# Side-chain replacements in a minibinder against a DUF1918 protein

The target is a DUF1918 domain-containing protein from Actinomycetes, and the sequence used here may represent a single domain of it.

Target sequence: MHAVKGDRLVQHGRVVGEHDKVAEIVEVMGRDGSPPYRVRFEDGHEAVCSPGPDSEIRHREVQL

Starting minibinder, 83 residues with four helices: SKIPMTKKDYDNMDFVQFTASKEYMEEGEGEDTARNFARLIVKTIRKEFPPEKRERLMRIYLNWWEENGFDDMAEALRKEMRQ

A model of the two together, with the target as the first chain:
Amino acid sequence: MHAVKGDRLVQHGRVVGEHDKVAEIVEVMGRDGSPPYRVRFEDGHEAVCSPGPDSEIRHREVQL
Amino acid sequence: SKIPMTKKDYDNMDFVQFTASKEYMEEGEGEDTARNFARLIVKTIRKEFPPEKRERLMRIYLNWWEENGFDDMAEALRKEMRQ
Repeated sequence: MHAVKGDRLVQHGRVVGEHDKVAEIVEVMGRDGSPPYRVRFEDGHEAVCSPGPDSEIRHREVQL
Repeated sequence: SKIPMTKKDYDNMDFVQFTASKEYMEEGEGEDTARNFARLIVKTIRKEFPPEKRERLMRIYLNWWEENGFDDMAEALRKEMRQ
């Protein structure tokens, strides 16, 4: 699993009705695209994290 | 993926990550980011959980990090587990 700045970290909801949590990767702090990542959530707060088994990296989409 | 996980396991990982993240940001960023973050994960597990839960959580992190090639964090965790 690897990421670059601008990718999204998505944590899937765990119970019925729970929405996915989405954060933007604003810095890759590990080697070779590896965690830890600094991420920014939709409400603007930042955290340092490593993706868990319920998470995936979605690469930045093509410009429209 | 190799370890069957319960909702409680995910909730515990969220708590550990949240706590380690806060502490990491309070200490400031160093040069050895992967090792420092892994150390804070282990420190949080040891501080906040009884022994039977610690081993499961560390095994979950180790297996996940090894499967994904996060070798610096996995090595740091293995060293901490020997202590």

The site combines a strand segment, target Glu46 to Cys49, with loops carrying Met29, Pro35, Pro36 and Ser50 to Asp54. It offers nonpolar side chains and exposed backbone, together with charged residues such as target Arg14 and Arg31.

All structures and binding effects described here are inferred by computation, and none has been measured. Each round makes two replacements in the binder and compares the result with the baseline, the best design up to that point.

## 1. F70Y and M73R

Binder Phe70, in a loop, rests against target Met1 and Pro35, and binder Met73, in helix 4, meets the same proline. Relative to the baseline, the F70Y/M73R variant probably binds far worse.

No reliable pose emerges. A plausible inference is that arginine puts a charge against the nonpolar proline, in a region that also holds target Arg31, but the two replacements are not tested separately. Neither is kept.

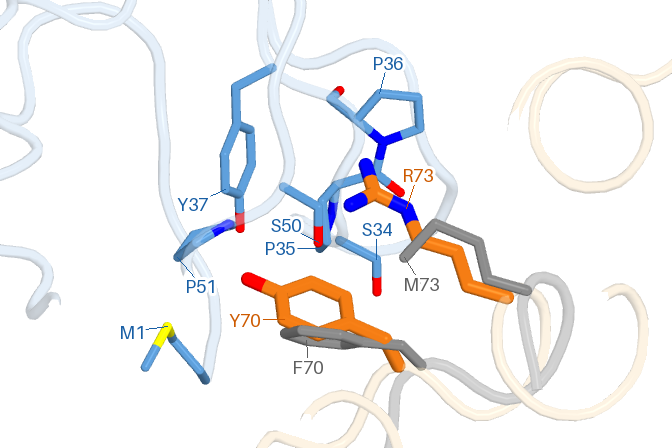
F70Y and M73R are overlaid on the earlier pose near target Met1, Pro35 and Pro51, with old side chains gray, new ones orange and target residues blue. Only one of the repeated predictions is pictured each time, with dashes for its possible hydrogen bonds; the text goes by what most predictions agree on, which may be fewer bonds.

## 2. Y10Q and N68I

Binder Tyr10, in helix 1, lies against target Arg14, Pro53 and Asp54, while binder Asn68, in helix 3, grazes target Met1. The double replacement is predicted to reduce affinity for the target.

Gln10 only brushes target Asp54, and Ile68 remains as peripheral as the asparagine. Glutamine probably cannot cover the surface that the broad aromatic ring spans, although Ile68 may also contribute. The baseline stands.

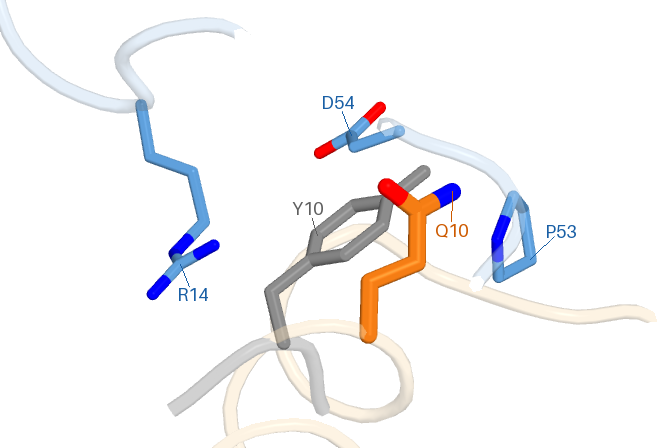
Y10Q is shown with target Arg14, Pro53 and Asp54.

## 3. K7G and F18M

In binder helix 1, Lys7 touches target Val15, and Phe18 has no persistent target partner. The variant's computed binding is judged better than that of the baseline.

Neither new residue makes a lasting target contact, while binder Met73 gains packing against target Pro36. These contacts do not readily explain the improvement or assign it to either change. Both replacements are carried forward.

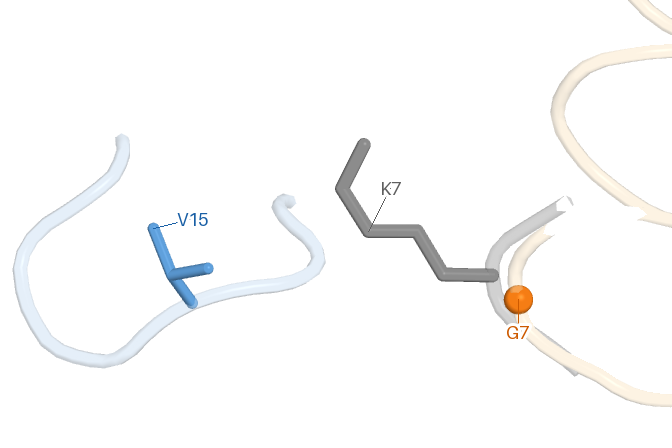
K7G is shown with target Val15.

## 4. Y24R and A34M

Binder Tyr24, in helix 1, covers target Met29 and Val48, and binder Ala34, in helix 2, just reaches target Pro36. With Y24R and A34M in place, predicted binding falls sharply.

Met34 meets target Gly30, but Arg24 finds no stable partner, and binder Thr33 loses its hydrogen bond to the backbone of target Met29. Charged arginine is probably a poor match for this hydrophobic patch, and the larger residue at position 34 may disturb its neighbor. The pair is discarded.

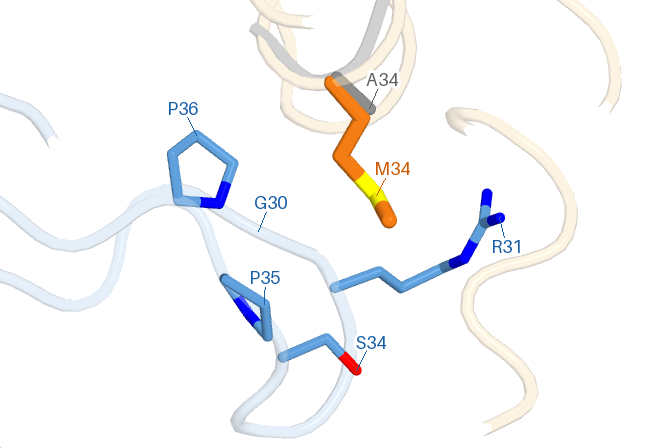
A34M is shown with target Gly30, Arg31, Pro35 and Pro36.

## 5. Y24I and F37M

Binder Tyr24 contacts target Met29 and Val48, while binder Phe37, in helix 2, spans target Pro36, Val48 and Cys49. It would seem that these replacements leave modelled affinity lower.

Ile24 keeps only target Val48, and Met37 no longer reaches target Cys49. The salt bridge from binder Asp14 to target Arg14 and the hydrogen bond from binder Thr33 also disappear. Both new residues are hydrophobic, suggesting that the size and shape of the rings matter too. The baseline is unchanged.

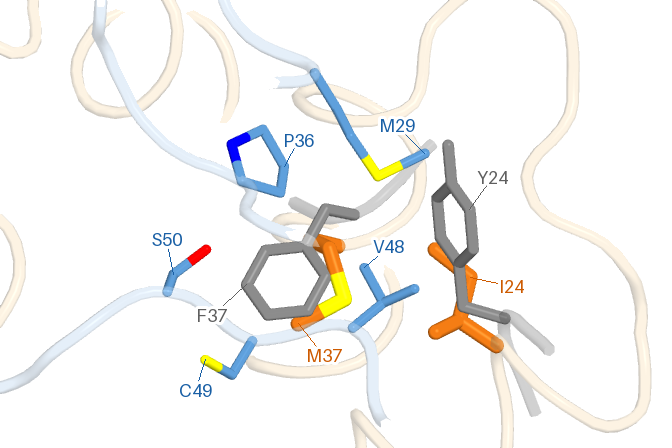
F37M and Y24I are shown with target Met29, Pro36, Val48 and Cys49.

## 6. E29S and W64F

Binder Glu29, in a loop, touches target Met29 and sits near the like charge of target Glu27. Binder Trp64, in helix 3, hydrogen-bonds to the backbone of target Pro51 and lies over Gly52 and Pro53. Binding with E29S and W64F is expected to worsen.

The pose shifts, and Ser29 only skims target Met29. Phe64 contacts target Met1 and Pro51 to Pro53 but has no side-chain hydrogen-bond donor. Wider packing there and relief of repulsion apparently do not offset the losses. Neither replacement is retained.

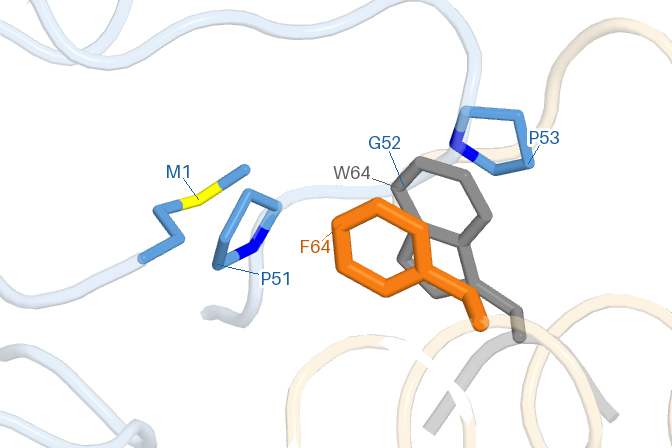
W64F is shown with target Met1, Pro51, Gly52 and Pro53.

## 7. M25R and F37G

Binder Met25, in helix 1, runs along target Glu46, Ala47 and Val48, and binder Phe37 covers target Pro36, Val48 and Cys49. Relative to the baseline, this variant probably binds worse in the model.

Arg25 holds no steady contact, despite the acidic target Glu46, and Gly37 scarcely reaches target Pro36 and Ser50. Some contacts form elsewhere, but binder Gln17 and Trp64 lose their hydrogen bonds to the target backbone. Removing two hydrophobic side chains likely loosens the fit along the strand. The baseline stands.

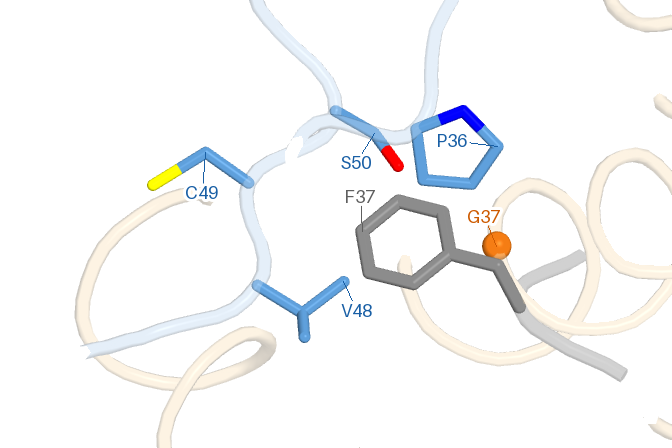
F37G is shown with target Pro36, Val48, Cys49 and Ser50.

## 8. W64Q and F70Y

Binder Trp64 makes one backbone hydrogen bond while covering the target's Pro51 to Pro53 loop, and binder Phe70 contacts target Met1 and Pro35. Together, W64Q and F70Y are predicted to enhance affinity for the target.

Gln64 hydrogen-bonds to the backbone of both target Pro51 and Gly52 and still touches Pro53. Tyr70 bonds to the backbone of target Met1 and extends its packing to His2 and Pro51. The amide and hydroxyl plausibly satisfy exposed backbone groups, outweighing losses such as the bond from binder Asp14 to target Gln11. Their separate shares are unknown, and both enter the baseline.

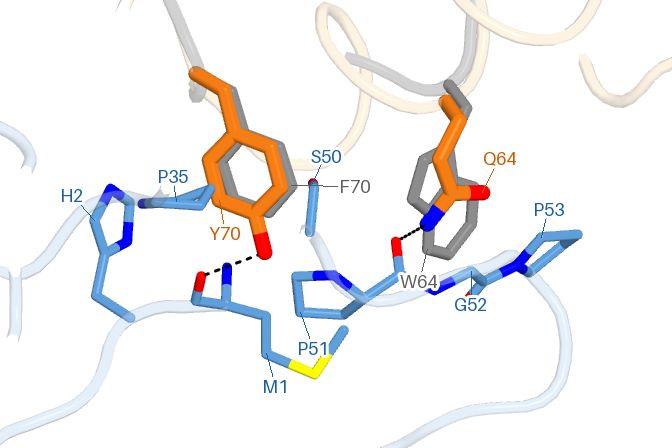
F70Y and W64Q are shown with target Met1, His2, Pro35 and Pro51 to Pro53.

## 9. Y10R and D14N

Binder Tyr10 lies against target Arg14, Pro53 and Asp54, and binder Asp14, one helical turn away, forms a salt bridge with that arginine. The variant's computed binding is judged about equivalent to that of the baseline.

Arg10 keeps target Pro53 and pairs with target Asp54. Asn14 has no lasting contact, and binder Gln64 loses both hydrogen bonds. The new salt bridge may compensate for these losses. The baseline is retained.

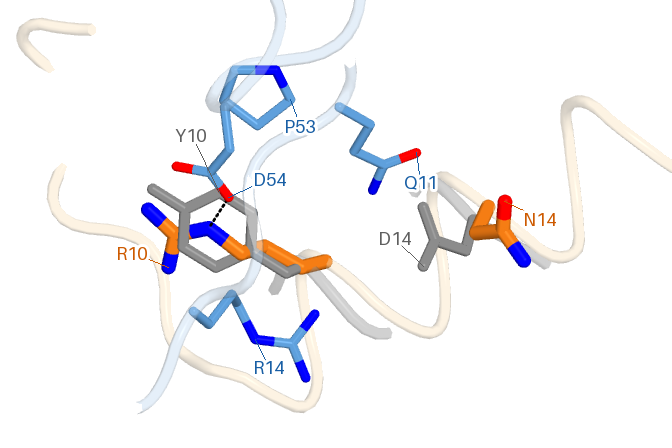
Y10R and D14N are shown with target Gln11, Arg14, Pro53 and Asp54.

## 10. Q17D and F37I

Binder Gln17, in helix 1, touches target Cys49 and hydrogen-bonds to the backbone of Ser50. Binder Phe37 sits on target Pro36, Val48 and Cys49. With Q17D and F37I in place, predicted binding falls steeply.

The variant cannot be placed with confidence. Aspartate is shorter than glutamine and lacks its donor group, while branched isoleucine offers no flat face, so either could undermine the center of the interface. Both are dropped.

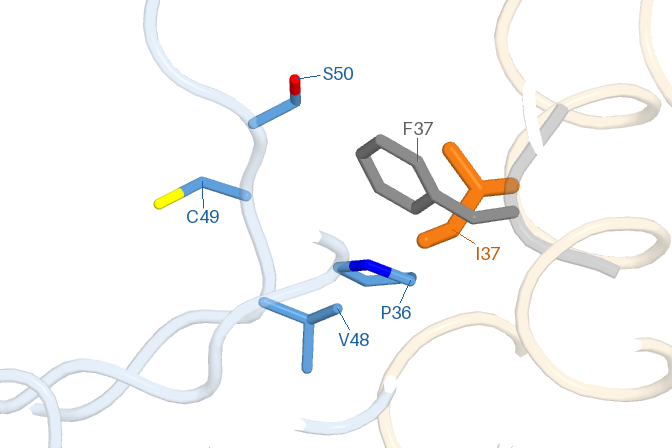
F37I is overlaid on the earlier pose near target Pro36, Val48, Cys49 and Ser50.

## 11. Q17Y and Q64D

Both binder glutamines hydrogen-bond to the target backbone, Gln17 at Ser50 and Gln64 at Pro51 and Gly52. It would seem that replacing them in this way leaves modelled affinity much lower.

No dependable complex is obtained. Tyrosine may be too bulky for position 17, and aspartate cannot donate to backbone carbonyls and may be repelled by target Asp54. The baseline keeps both glutamines.

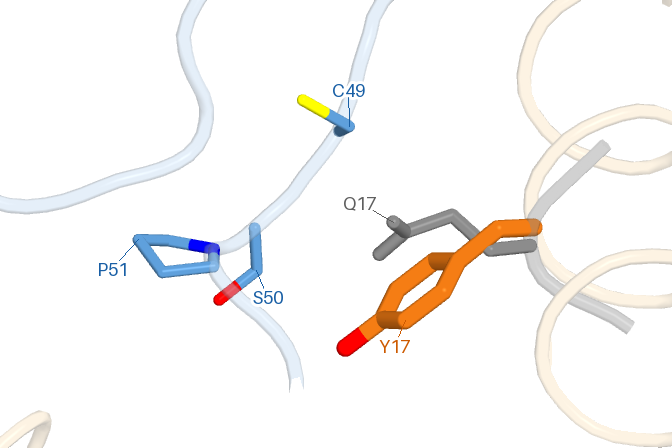
Q17Y is shown with target Cys49, Ser50 and Pro51.

## 12. S21M and N68W

Binder Ser21, in helix 1, sits against target Val48 and hydrogen-bonds to its backbone. Binder Asn68 now rests on target Met1. Binding with S21M and N68W is expected to worsen greatly.

The bound arrangement is uncertain. Methionine removes the serine hydroxyl and may wedge the helix away from the strand, while tryptophan could add crowding of its own. Neither is adopted.

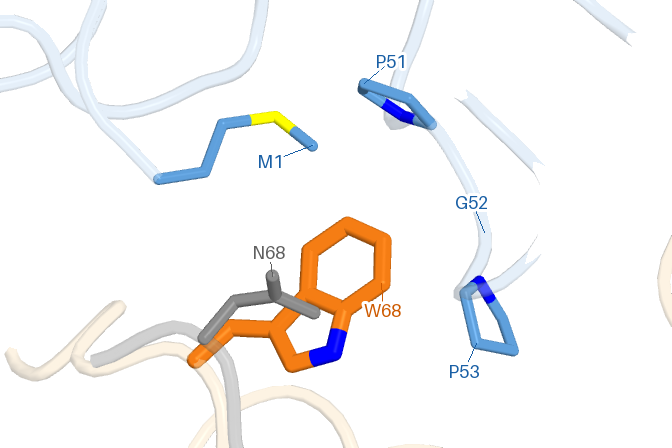
N68W is shown with target Met1, Pro51, Gly52 and Pro53.

## 13. Y24R and Y70H

Binder Tyr24 covers target Met29 and Val48. Binder Tyr70 bonds to the backbone of target Met1 and also contacts His2, Pro35 and Pro51. Relative to the baseline, this variant is predicted to bind far worse.

No trustworthy pose results. A second large decline involving Arg24 supports a preference for an uncharged ring there, although histidine may also be too short to reproduce the Tyr70 bond. The baseline is unchanged.

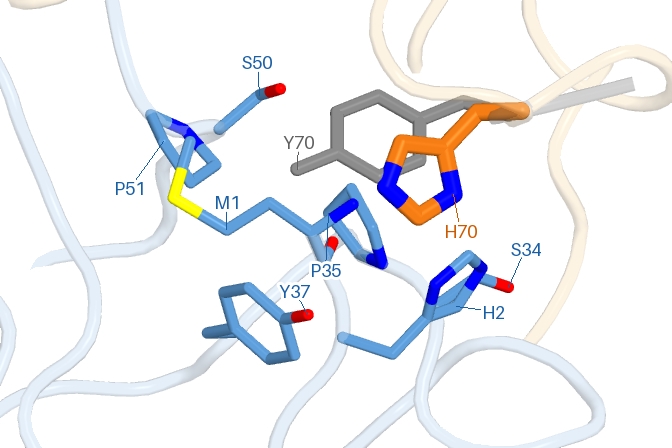
Y70H is overlaid on the earlier pose near target Met1, His2, Pro35 and Pro51.

## 14. T19S and G30P

Neither binder Thr19, in helix 1, nor binder Gly30, in the loop before helix 2, makes sustained contact with the target. The T19S/G30P pair is predicted to enhance affinity.

Ser19 and Pro30 likewise stay off the interface, though binder Met5 regains a contact with target Pro53 that is lost in round 8. Proline might stiffen the loop, but the contacts do not establish a cause. Both replacements are carried forward.

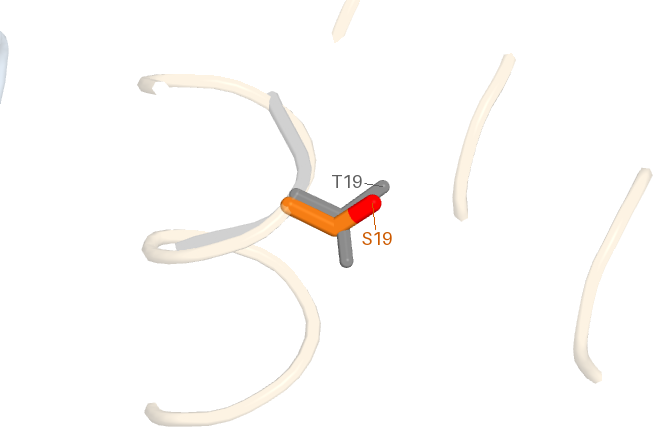
T19S is shown, with no target residue close enough to be drawn.

## 15. Y10E and D11E

In binder helix 1, Tyr10 contacts target Arg14, Pro53 and Asp54, and Asp11 now only grazes that arginine. The variant's computed binding is judged far worse than that of the baseline.

Its position on the target is unresolved. Glu10 would remove the ring and put a negative charge beside target Asp54, an explanation consistent with the tolerance of arginine in round 9. The effect of Glu11 is not isolated. Both are discarded.

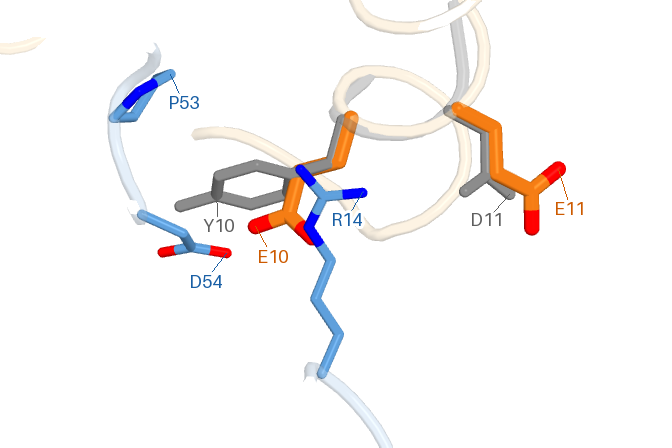
Y10E and D11E are overlaid on the earlier pose near target Arg14, Pro53 and Asp54.

## 16. T33W and Q64Y

Binder Thr33, in helix 2, touches target Met29 and Pro36 and bonds to the Met29 backbone. Binder Gln64 bonds to target Pro51 and Gly52. With T33W and Q64Y in place, predicted binding falls sharply.

Trp33 keeps its hydrogen bond and adds target Pro35, while Tyr64 bonds only to target Gly52. Binder Phe37 loses target Pro36, and binder Met73 loses both Pro35 and Pro36, suggesting that the added bulk displaces neighboring side chains. The baseline stands.

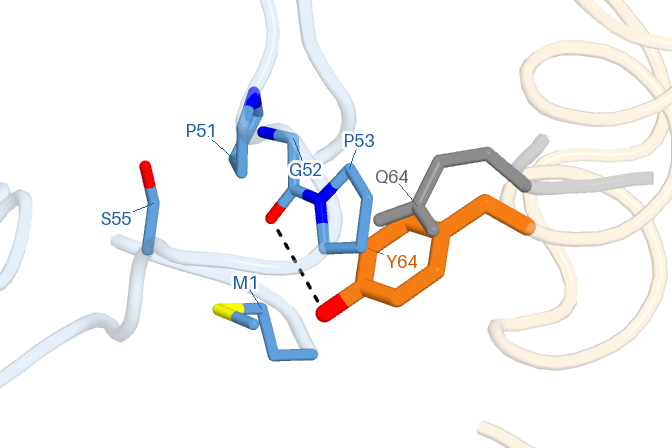
Q64Y is shown with target Met1, Pro51, Gly52 and Pro53.

## 17. M25E and Y70F

Binder Met25 lies along target Glu46 to Val48, and binder Tyr70 combines ring packing with a hydrogen bond to target Met1. It would seem that M25E and Y70F leave modelled affinity lower.

Glu25 retains only target Val48. Phe70 preserves the packing against target Met1, Pro35 and Pro51 but loses the bond. Both the missing hydroxyl and an acid near target Glu46 are plausible costs. Neither replacement is kept.

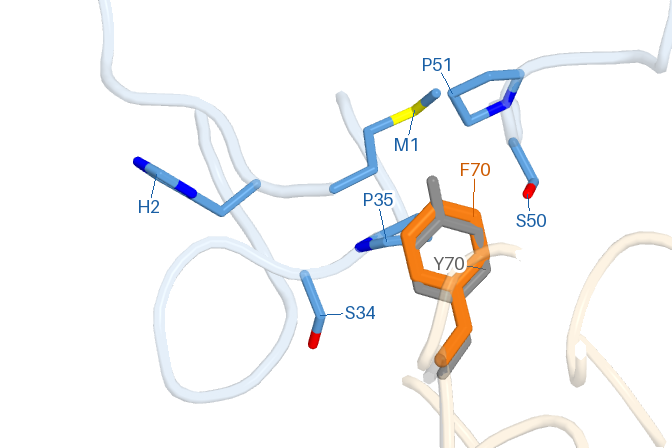
Y70F is shown with target Met1, His2, Pro35 and Pro51.

## 18. Q17L and T33V

Binder Gln17 and Thr33 hydrogen-bond to the backbone of target Ser50 and Met29, respectively. Binding with Q17L and T33V is expected to worsen greatly.

Leu17 still touches target Cys49, and Val33 keeps target Met29 and Pro36, but both hydrogen bonds vanish, as does the bond from binder Gln64 to target Gly52. Nonpolar side chains of similar size apparently cannot stand in for this polar pair. The baseline is retained.

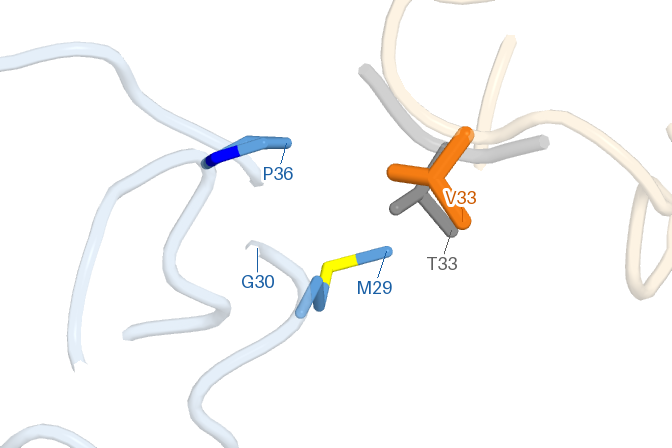
T33V is shown with target Met29, Gly30 and Pro36.

## Final design and interface preferences

The best design is the variant from round 14, which carries K7G, F18M, T19S, G30P, W64Q and F70Y. It is predicted to bind far better than the starting design, and its interface is modelled with confidence.

Final sequence: SKIPMTGKDYDNMDFVQMSASKEYMEEGEPEDTARNFARLIVKTIRKEFPPEKRERLMRIYLNQWEENGYDDMAEALRKEMRQ

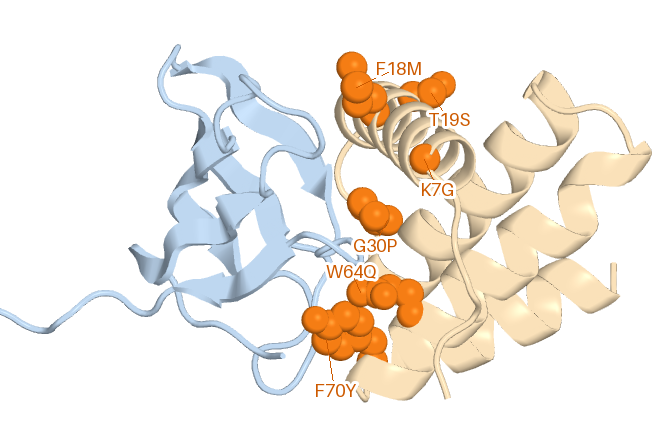
The final complex is shown with the target pale blue, the binder pale orange and the side chains that differ from the start as orange spheres.

Because replacements come in pairs, preferences at single positions remain inferences. The predictions favor hydrophobic cover over target Met29, Pro35, Pro36 and Val48, supplied by aromatic rings at binder positions 24 and 37 and methionines at 25 and 73. They also favor polar groups sized to reach the target backbone: binder Gln17 to Ser50, Ser21 to Val48, Thr33 to Met29, Gln64 to Pro51 and Gly52, and Tyr70 to Met1.

Near target Arg14 and Asp54, binder Tyr10 with Asp14 serves about as well as Arg10 with Asn14. Binder Trp65 bonds to target Ser50 and binder Asp72 pairs with target Arg31, but neither is varied. Positions with little or no target contact can also improve predicted binding.

The predictions disfavor charges on the hydrophobic patches, acids facing target Glu46 or Asp54, bulky residues at binder positions 21 and 33, and nonpolar replacements for side chains that hydrogen-bond to the target backbone.